Interviewer: What is the target, and where is the site?

Designer: It is UPF0235 protein A1I_04385 from Rickettsia bellii. The site lies mainly on two helices, with neighbouring loop and strand residues.

Interviewer: The target sequence is: MKFFVYNPLLKTASLNIKVKAAAKSNDIKEFIIINDVLHLKLSIKAHAQQGKANEEIINFLAKEWQLLRSNLEITKGHTNSLKTILIKNIDEEYLNLILKPYIK

The starting 68-residue minibinder is: DEELERAVRKFERAAREFKRNPNERTARKALRFAFRGYRLSADRPEARRQLLRKVQGFVDLVQKLRNQ

Co-folded model of the target and the binder:
Amino acid sequence: MKFFVYNPLLKTASLNIKVKAAAKSNDIKEFIIINDVLHLKLSIKAHAQQGKANEEIINFLAKEWQLLRSNLEITKGHTNSLKTILIKNIDEEYLNLILKPYIK
Amino acid sequence: DEELERAVRKFERAAREFKRNPNERTARKALRFAFRGYRLSADRPEARRQLLRKVQGFVDLVQKLRNQ
């Protein structure tokens, strides 16, 4: 079971997330299994209105992971708590390092 | 280069703080400095390798404590 899907030719990764909007704080929790697919659980303070949560997700992850905001994109689930993040210009080793603390 | 060295020093300080007071806040602070150092080391493969060894040790510690 993979934590993300990596394309070594493009140096991109797709990461599935589960988002709780309107939370008390922005936080990265742990990986959980939903329908046999791993999702990284996030809580985000923004309400799930008209892309505000999506923008805050990108801003938050970019800061936490020291990535450029322009290299992060939500590609699926724009209006759904289950989303896919595309991460561009990333080494697989670096992404493994970023995600390892959230793996139980 | 001075930025890289500063990020590494801040990571080491934050990692020591985590060891004294293990919690999510102190772990996250140390990891942010580690990630910054990694980004700053892109053109310095030897420095990057040294940083990754330190960061891997720290991440292993965080995981060990979470699994208790």
């Amino acid at each position: 079971m993979k934590f993300f899907v990596y394309n070594p030719l493009l140096k991109t990764a797709s990461l599935n997330i589960k988002v709780k909007a309107a939370a008390k704080s922005n936080d990265i929790k742990e990986f959980i299994i939903i329908n046999d697919v791993l999702h990284l659980k996030l809580s985000i303070k923004a309400h799930a209105q008209q892309g505000k949560a999506n923008e805050e997700i990108i801003n938050f992850l970019a800061k936490e992971w020291q990535l450029l905001r322009s290299n992060l994109e939500i590609t699926k689930g724009h209006t759904n708590s289950l989303k896919t993040i595309l991460i561009k210009n990333i080494d697989e080793e670096y992404l493994n390092l970023i995600l390892k603390p959230y793996i139980k | 280069d001075e930025e890289l060295e500063r990020a590494v020093r801040k990571f080491e300080r934050a990692a020591r703080e985590f060891k004294r007071n293990p919690n999510e806040r102190t772990a996250r602070k140390a990891l942010r400095f580690a990630f910054r150092g990694y980004r700053l080391s892109a053109d310095r493969p030897e420095a990057r390798r040294q940083l990754l060894r330190k960061v891997q040790g720290f991440v292993d510690l965080v995981q060990k404590l979470r699994n208790q």

How do they meet?

Designer: The binder's second helix lies against target Glu64, Trp65, Gln66 and Tyr94, and its third along target Leu97, Lys100 and Pro101. All structures and binding effects here are a model's predictions, presumably reasonable but unmeasured.

Interviewer: Each binder mutant is compared with the parent sequence, the best design so far. What does Phe35Gln/Gln56Glu do?

Designer: It is computed to be unfavorable. Phe35 nestles against target Trp65, Gln66, Tyr94 and Ile98, whereas Gln56 only grazes the surface. The mutant cannot be placed reliably, plausibly because glutamine poorly replaces a ring on that largely hydrophobic patch.

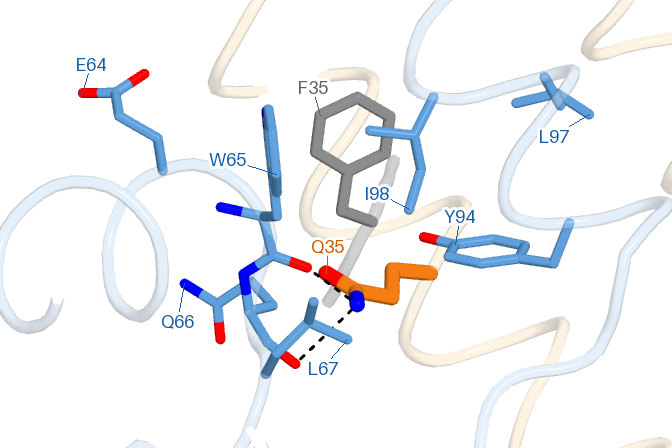
Phe35Gln is shown with the old side chain gray, the new one orange, and target residues including Trp65, Tyr94 and Ile98 blue. Dashes in these pictures mark polar contacts in a single prediction; the text counts only contacts that most of the models share.

Interviewer: And Arg48Lys/Gln56Ser?

Designer: This pair is computed to be favorable and joins the parent sequence. Lys48 preserves arginine's salt bridge to target Asp91, while Ser56 skims target Leu97. Such similar contacts leave the gain unexplained.

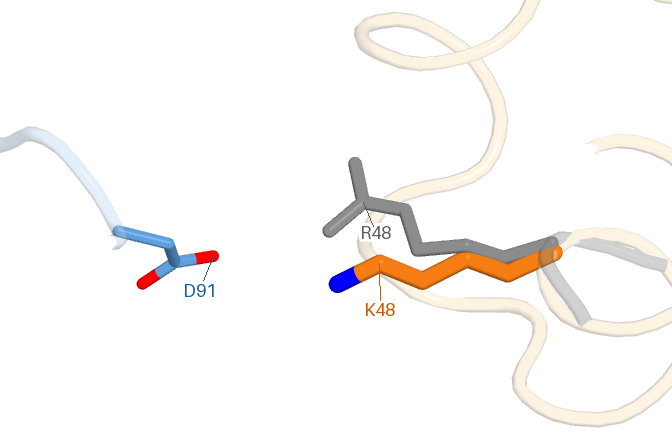
Arg48Lys appears beside target Asp91.

Interviewer: What about Lys10Arg/Lys54Arg/Val59Ala?

Designer: It is computed to be probably unfavorable, so the parent sequence stays. Positions 10 and 54 make no lasting contact, and Ala59, like valine, rests on target Lys100 and Pro101. Phe35 loses its packing against target Tyr94, which may outweigh contacts gained elsewhere.

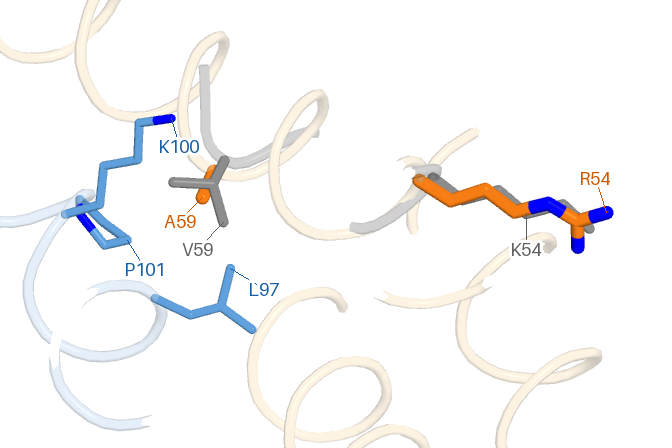
Val59Ala and Lys54Arg are shown with target Leu97, Lys100 and Pro101.

Interviewer: How does Glu3Ile/Val59Ala fare?

Designer: The mutant is computed to be unfavorable. Position 3 is off the interface, and Ala59 still meets target Lys100 and Pro101. Alanine may bury less surface, but new contacts also appear, so the cause is unclear.

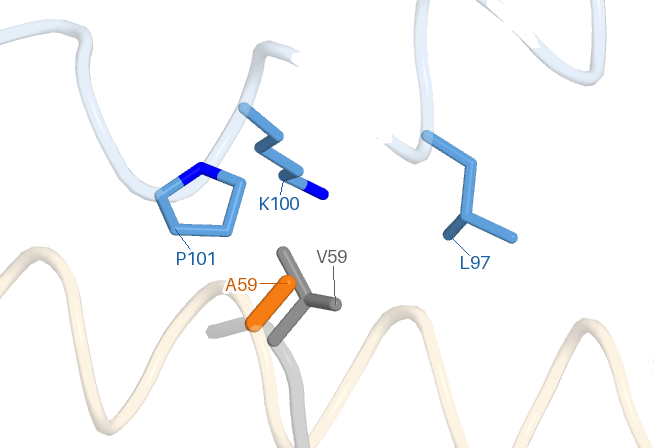
Val59Ala appears with target Leu97, Lys100 and Pro101.

Interviewer: What happens with Leu31Tyr/Phe35Gln/Arg39Gln?

Designer: It is computed to be strongly unfavorable, with no dependable binding arrangement. The swaps replace Leu31 against target Pro101, the Phe35 ring, and Arg39, which hydrogen-bonds to the backbone of target Gln66. Any of them could contribute.

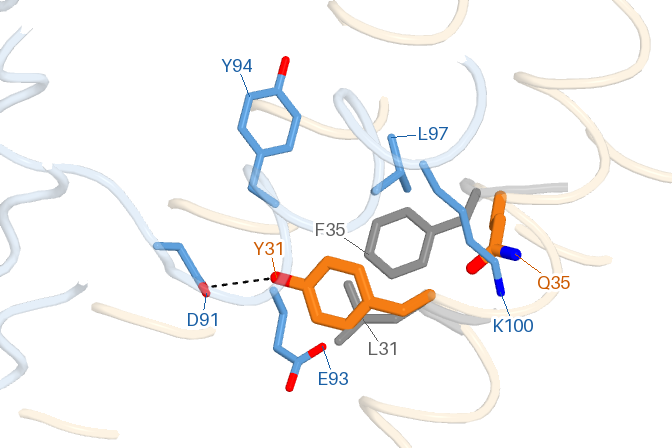
Phe35Gln and Leu31Tyr are shown with target Tyr94, Leu97 and Lys100, the old binder overlaid on the new pose.

Interviewer: And Tyr38His/Arg66Trp?

Designer: That is computed to be very unfavorable too. Tyr38 hydrogen-bonds to target Glu93 and leans on target Tyr94 and Leu97, while Arg66 bonds to the backbone of target Pro101. The mutant's placement is uncertain, perhaps because rigid tryptophan cannot copy arginine's flexible reach.

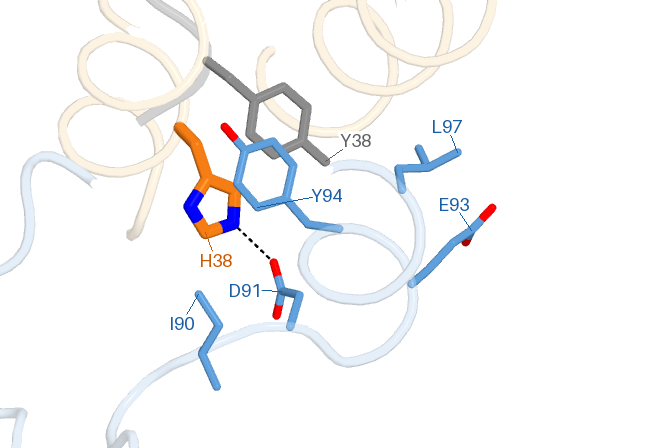
Tyr38His appears with target Glu93, Tyr94 and Leu97.

Interviewer: What about Tyr38Ile/Arg53Lys?

Designer: It is computed to be strongly favorable and becomes the parent sequence. Ile38 keeps contact with target Tyr94 but gives up target Glu93 and Leu97. Binder Leu52 now reaches target Tyr94, and binder Val59 reaches target Leu97. Position 53 is off the interface, so I suspect that compact, hydrophobic isoleucine lets the helices settle closer, though neither swap is tested alone.

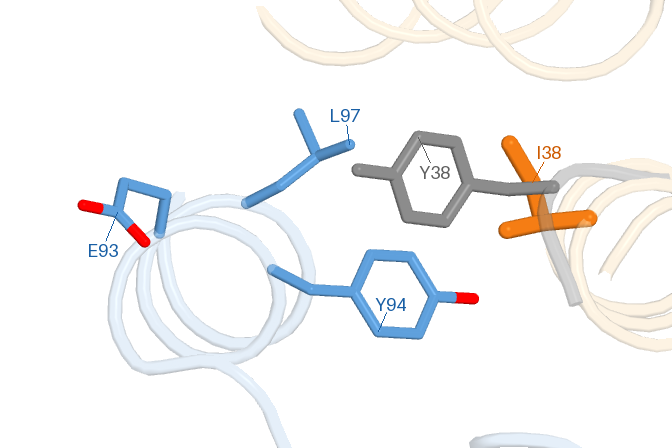
Tyr38Ile is shown with target Glu93, Tyr94 and Leu97.

Interviewer: How does Glu24Leu/Val59Ala/Asp60Ser compare?

Designer: Computed to be slightly favorable, it is carried forward. Position 24 has no stable contact. Ser60 trades aspartate's salt bridge with target Lys100 for a hydrogen bond. Ala59 loses target Leu97, but binder Val55 picks it up, and binder Val62 and Gln63 meet target Pro101. Given the earlier mutants, alanine's value seems to depend on its surroundings.

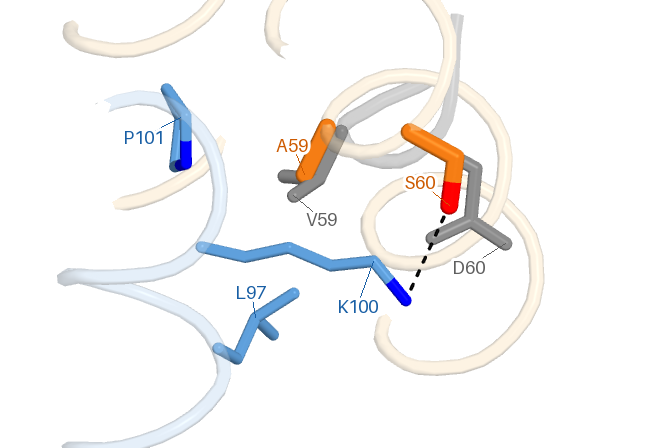
Val59Ala and Asp60Ser appear with target Leu97, Lys100 and Pro101.

Interviewer: And Arg39Gly/Gln63Gly?

Designer: Together they are computed to be highly unfavorable, leaving no trustworthy pose. Arg39 and Gln63 hydrogen-bond to the target backbone at Gln66 and Ile103 respectively. Glycine has no side chain to do so, and may also loosen both helices.

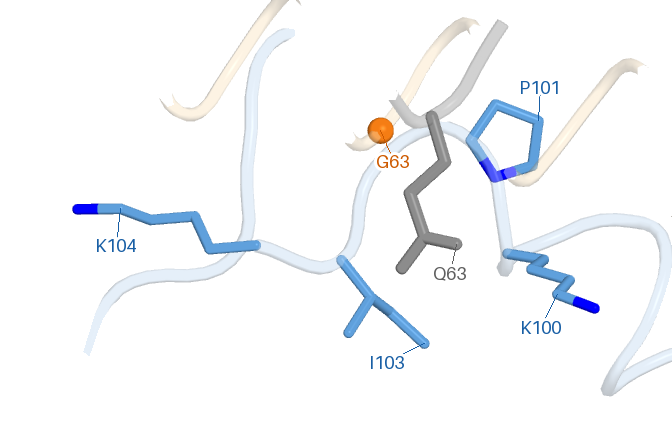
Gln63Gly is shown with target Lys100, Pro101 and Ile103.

Interviewer: What does Phe35Gln/Ala59Val/Asn67Gln do?

Designer: It is computed to be strongly unfavorable, and the binder shifts. Gln35 hydrogen-bonds to target Trp65, Gln66 and Tyr94, and Val59 touches target Leu97 and Ile98, but Gln67 loses asparagine's hold on target Ile103 and Lys104. The new polar bonds apparently cannot make up for what is lost.

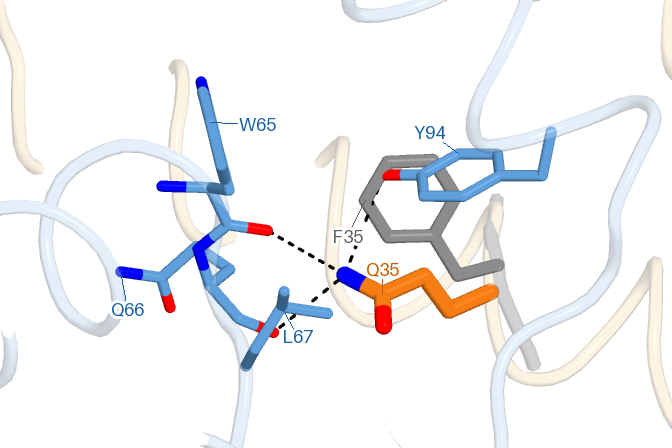
Phe35Gln appears with target Trp65, Gln66 and Tyr94, the old binder superimposed on the new pose.

Interviewer: What about Glu5's neighbours on the second helix, with Phe33Lys/Gly37Ala?

Designer: That mutant is computed to be about neutral, so the parent sequence stands. Neither position steadily touches the target before or after, which may explain the tolerance.

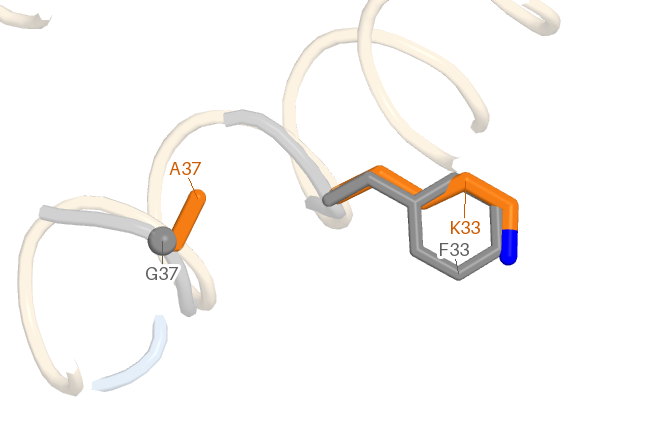
Phe33Lys and Gly37Ala are shown, with no target residue near enough to draw.

Interviewer: And Glu5Arg/Phe35Gln?

Designer: The pair is computed to be very unfavorable, with no convincing placement. Glu5 has no regular target partner, so losing the ring against target Trp65, Tyr94 and Ile98 is the likelier cause.

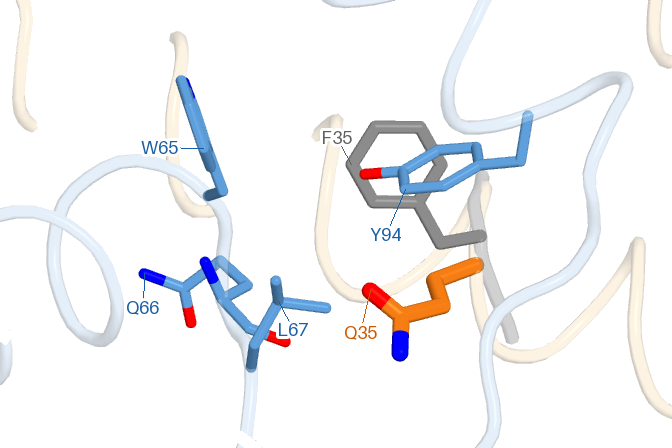
Phe35Gln is shown with target Trp65, Gln66 and Tyr94, the old binder laid over the new pose.

Interviewer: How about Arg28Asn/Ala59Ile/Asn67Asp?

Designer: By a wide margin, it is computed to be unfavorable. Ile59 adds contact with target Leu97, but short, neutral Asn28 loses the salt bridge to target Glu64. Asp67 loses the backbone bond to target Ile103, plausibly because aspartate lacks asparagine's hydrogen-bond donor.

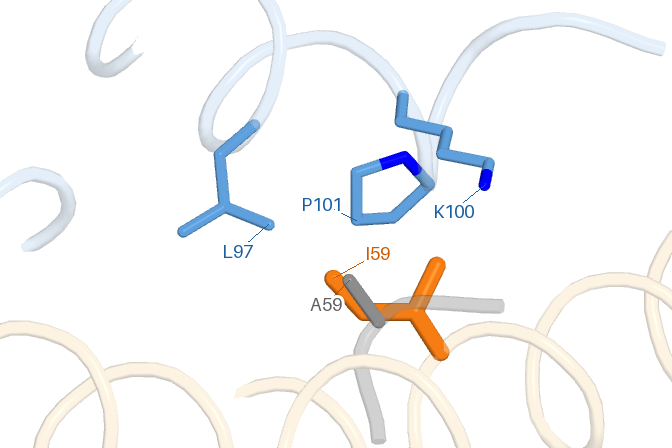
Ala59Ile appears with target Leu97, Lys100 and Pro101.

Interviewer: What happens with Phe35Ala/Gln63Met?

Designer: It is computed to be strongly unfavorable, and no reliable complex emerges. Alanine presumably leaves the ring's patch uncovered, while methionine cannot donate glutamine's hydrogen bond to target Ile103.

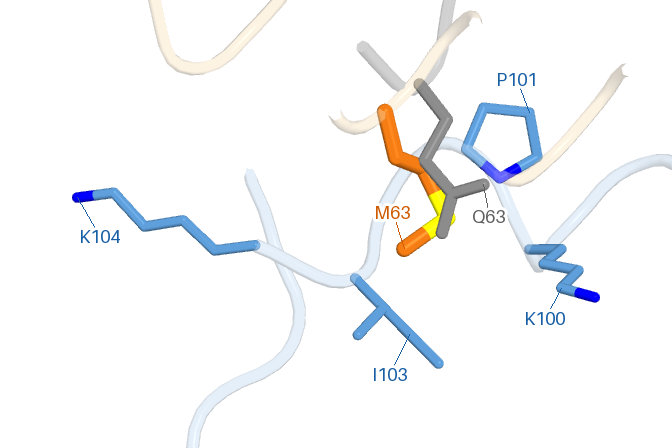
Gln63Met is shown with target Lys100, Pro101 and Ile103.

Interviewer: And Gln63Trp/Arg66Glu/Asn67Glu?

Designer: This is also computed to be highly unfavorable, with an uncertain pose. The original side chains bond to the target backbone at Ile28, Lys29, Pro101 and Ile103. Glutamate cannot donate to backbone carbonyls, and tryptophan may be too bulky.

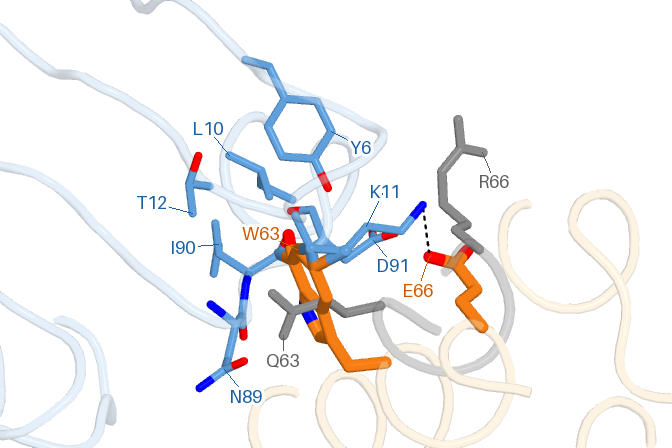
Gln63Trp and Arg66Glu appear with target Tyr6, Lys11 and Asp91, the old binder overlaid on the new pose.

Interviewer: Which design comes out best overall?

Designer: The one carrying Glu24Leu/Tyr38Ile/Arg48Lys/Arg53Lys/Gln56Ser/Val59Ala/Asp60Ser. It is computed to be far more favorable than the start, with a confidently predicted interface.

Its sequence is: DEELERAVRKFERAAREFKRNPNLRTARKALRFAFRGIRLSADRPEAKRQLLKKVSGFASLVQKLRNQ

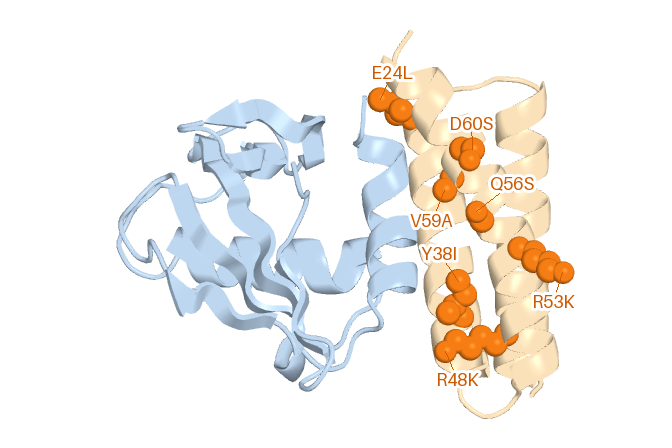
The final complex shows the target in pale blue and the binder in pale orange, with side chains that differ from the start as orange spheres.

Interviewer: So what does this target want from a binder?

Designer: The predictions favor a hydrophobic centre: Phe35 against target Trp65, Tyr94 and Ile98, with aliphatic Ile38, Leu52 and Val55 covering target Tyr94 and Leu97. Small residues at binder 59 and 60 can work, though Ala59 is favored only alongside Leu24 and Ser60 in a design carrying Ile38.

Around that centre, they favor a positive Arg28 facing target Glu64, and hydrogen-bond donors reaching the target backbone from binder Arg39, Gln63, Arg66 and Asn67. They argue against glutamine or alanine at 35, and against glycine, acids or large hydrophobic side chains in place of those donors. Because the swaps come in groups, each position's preference remains an inference.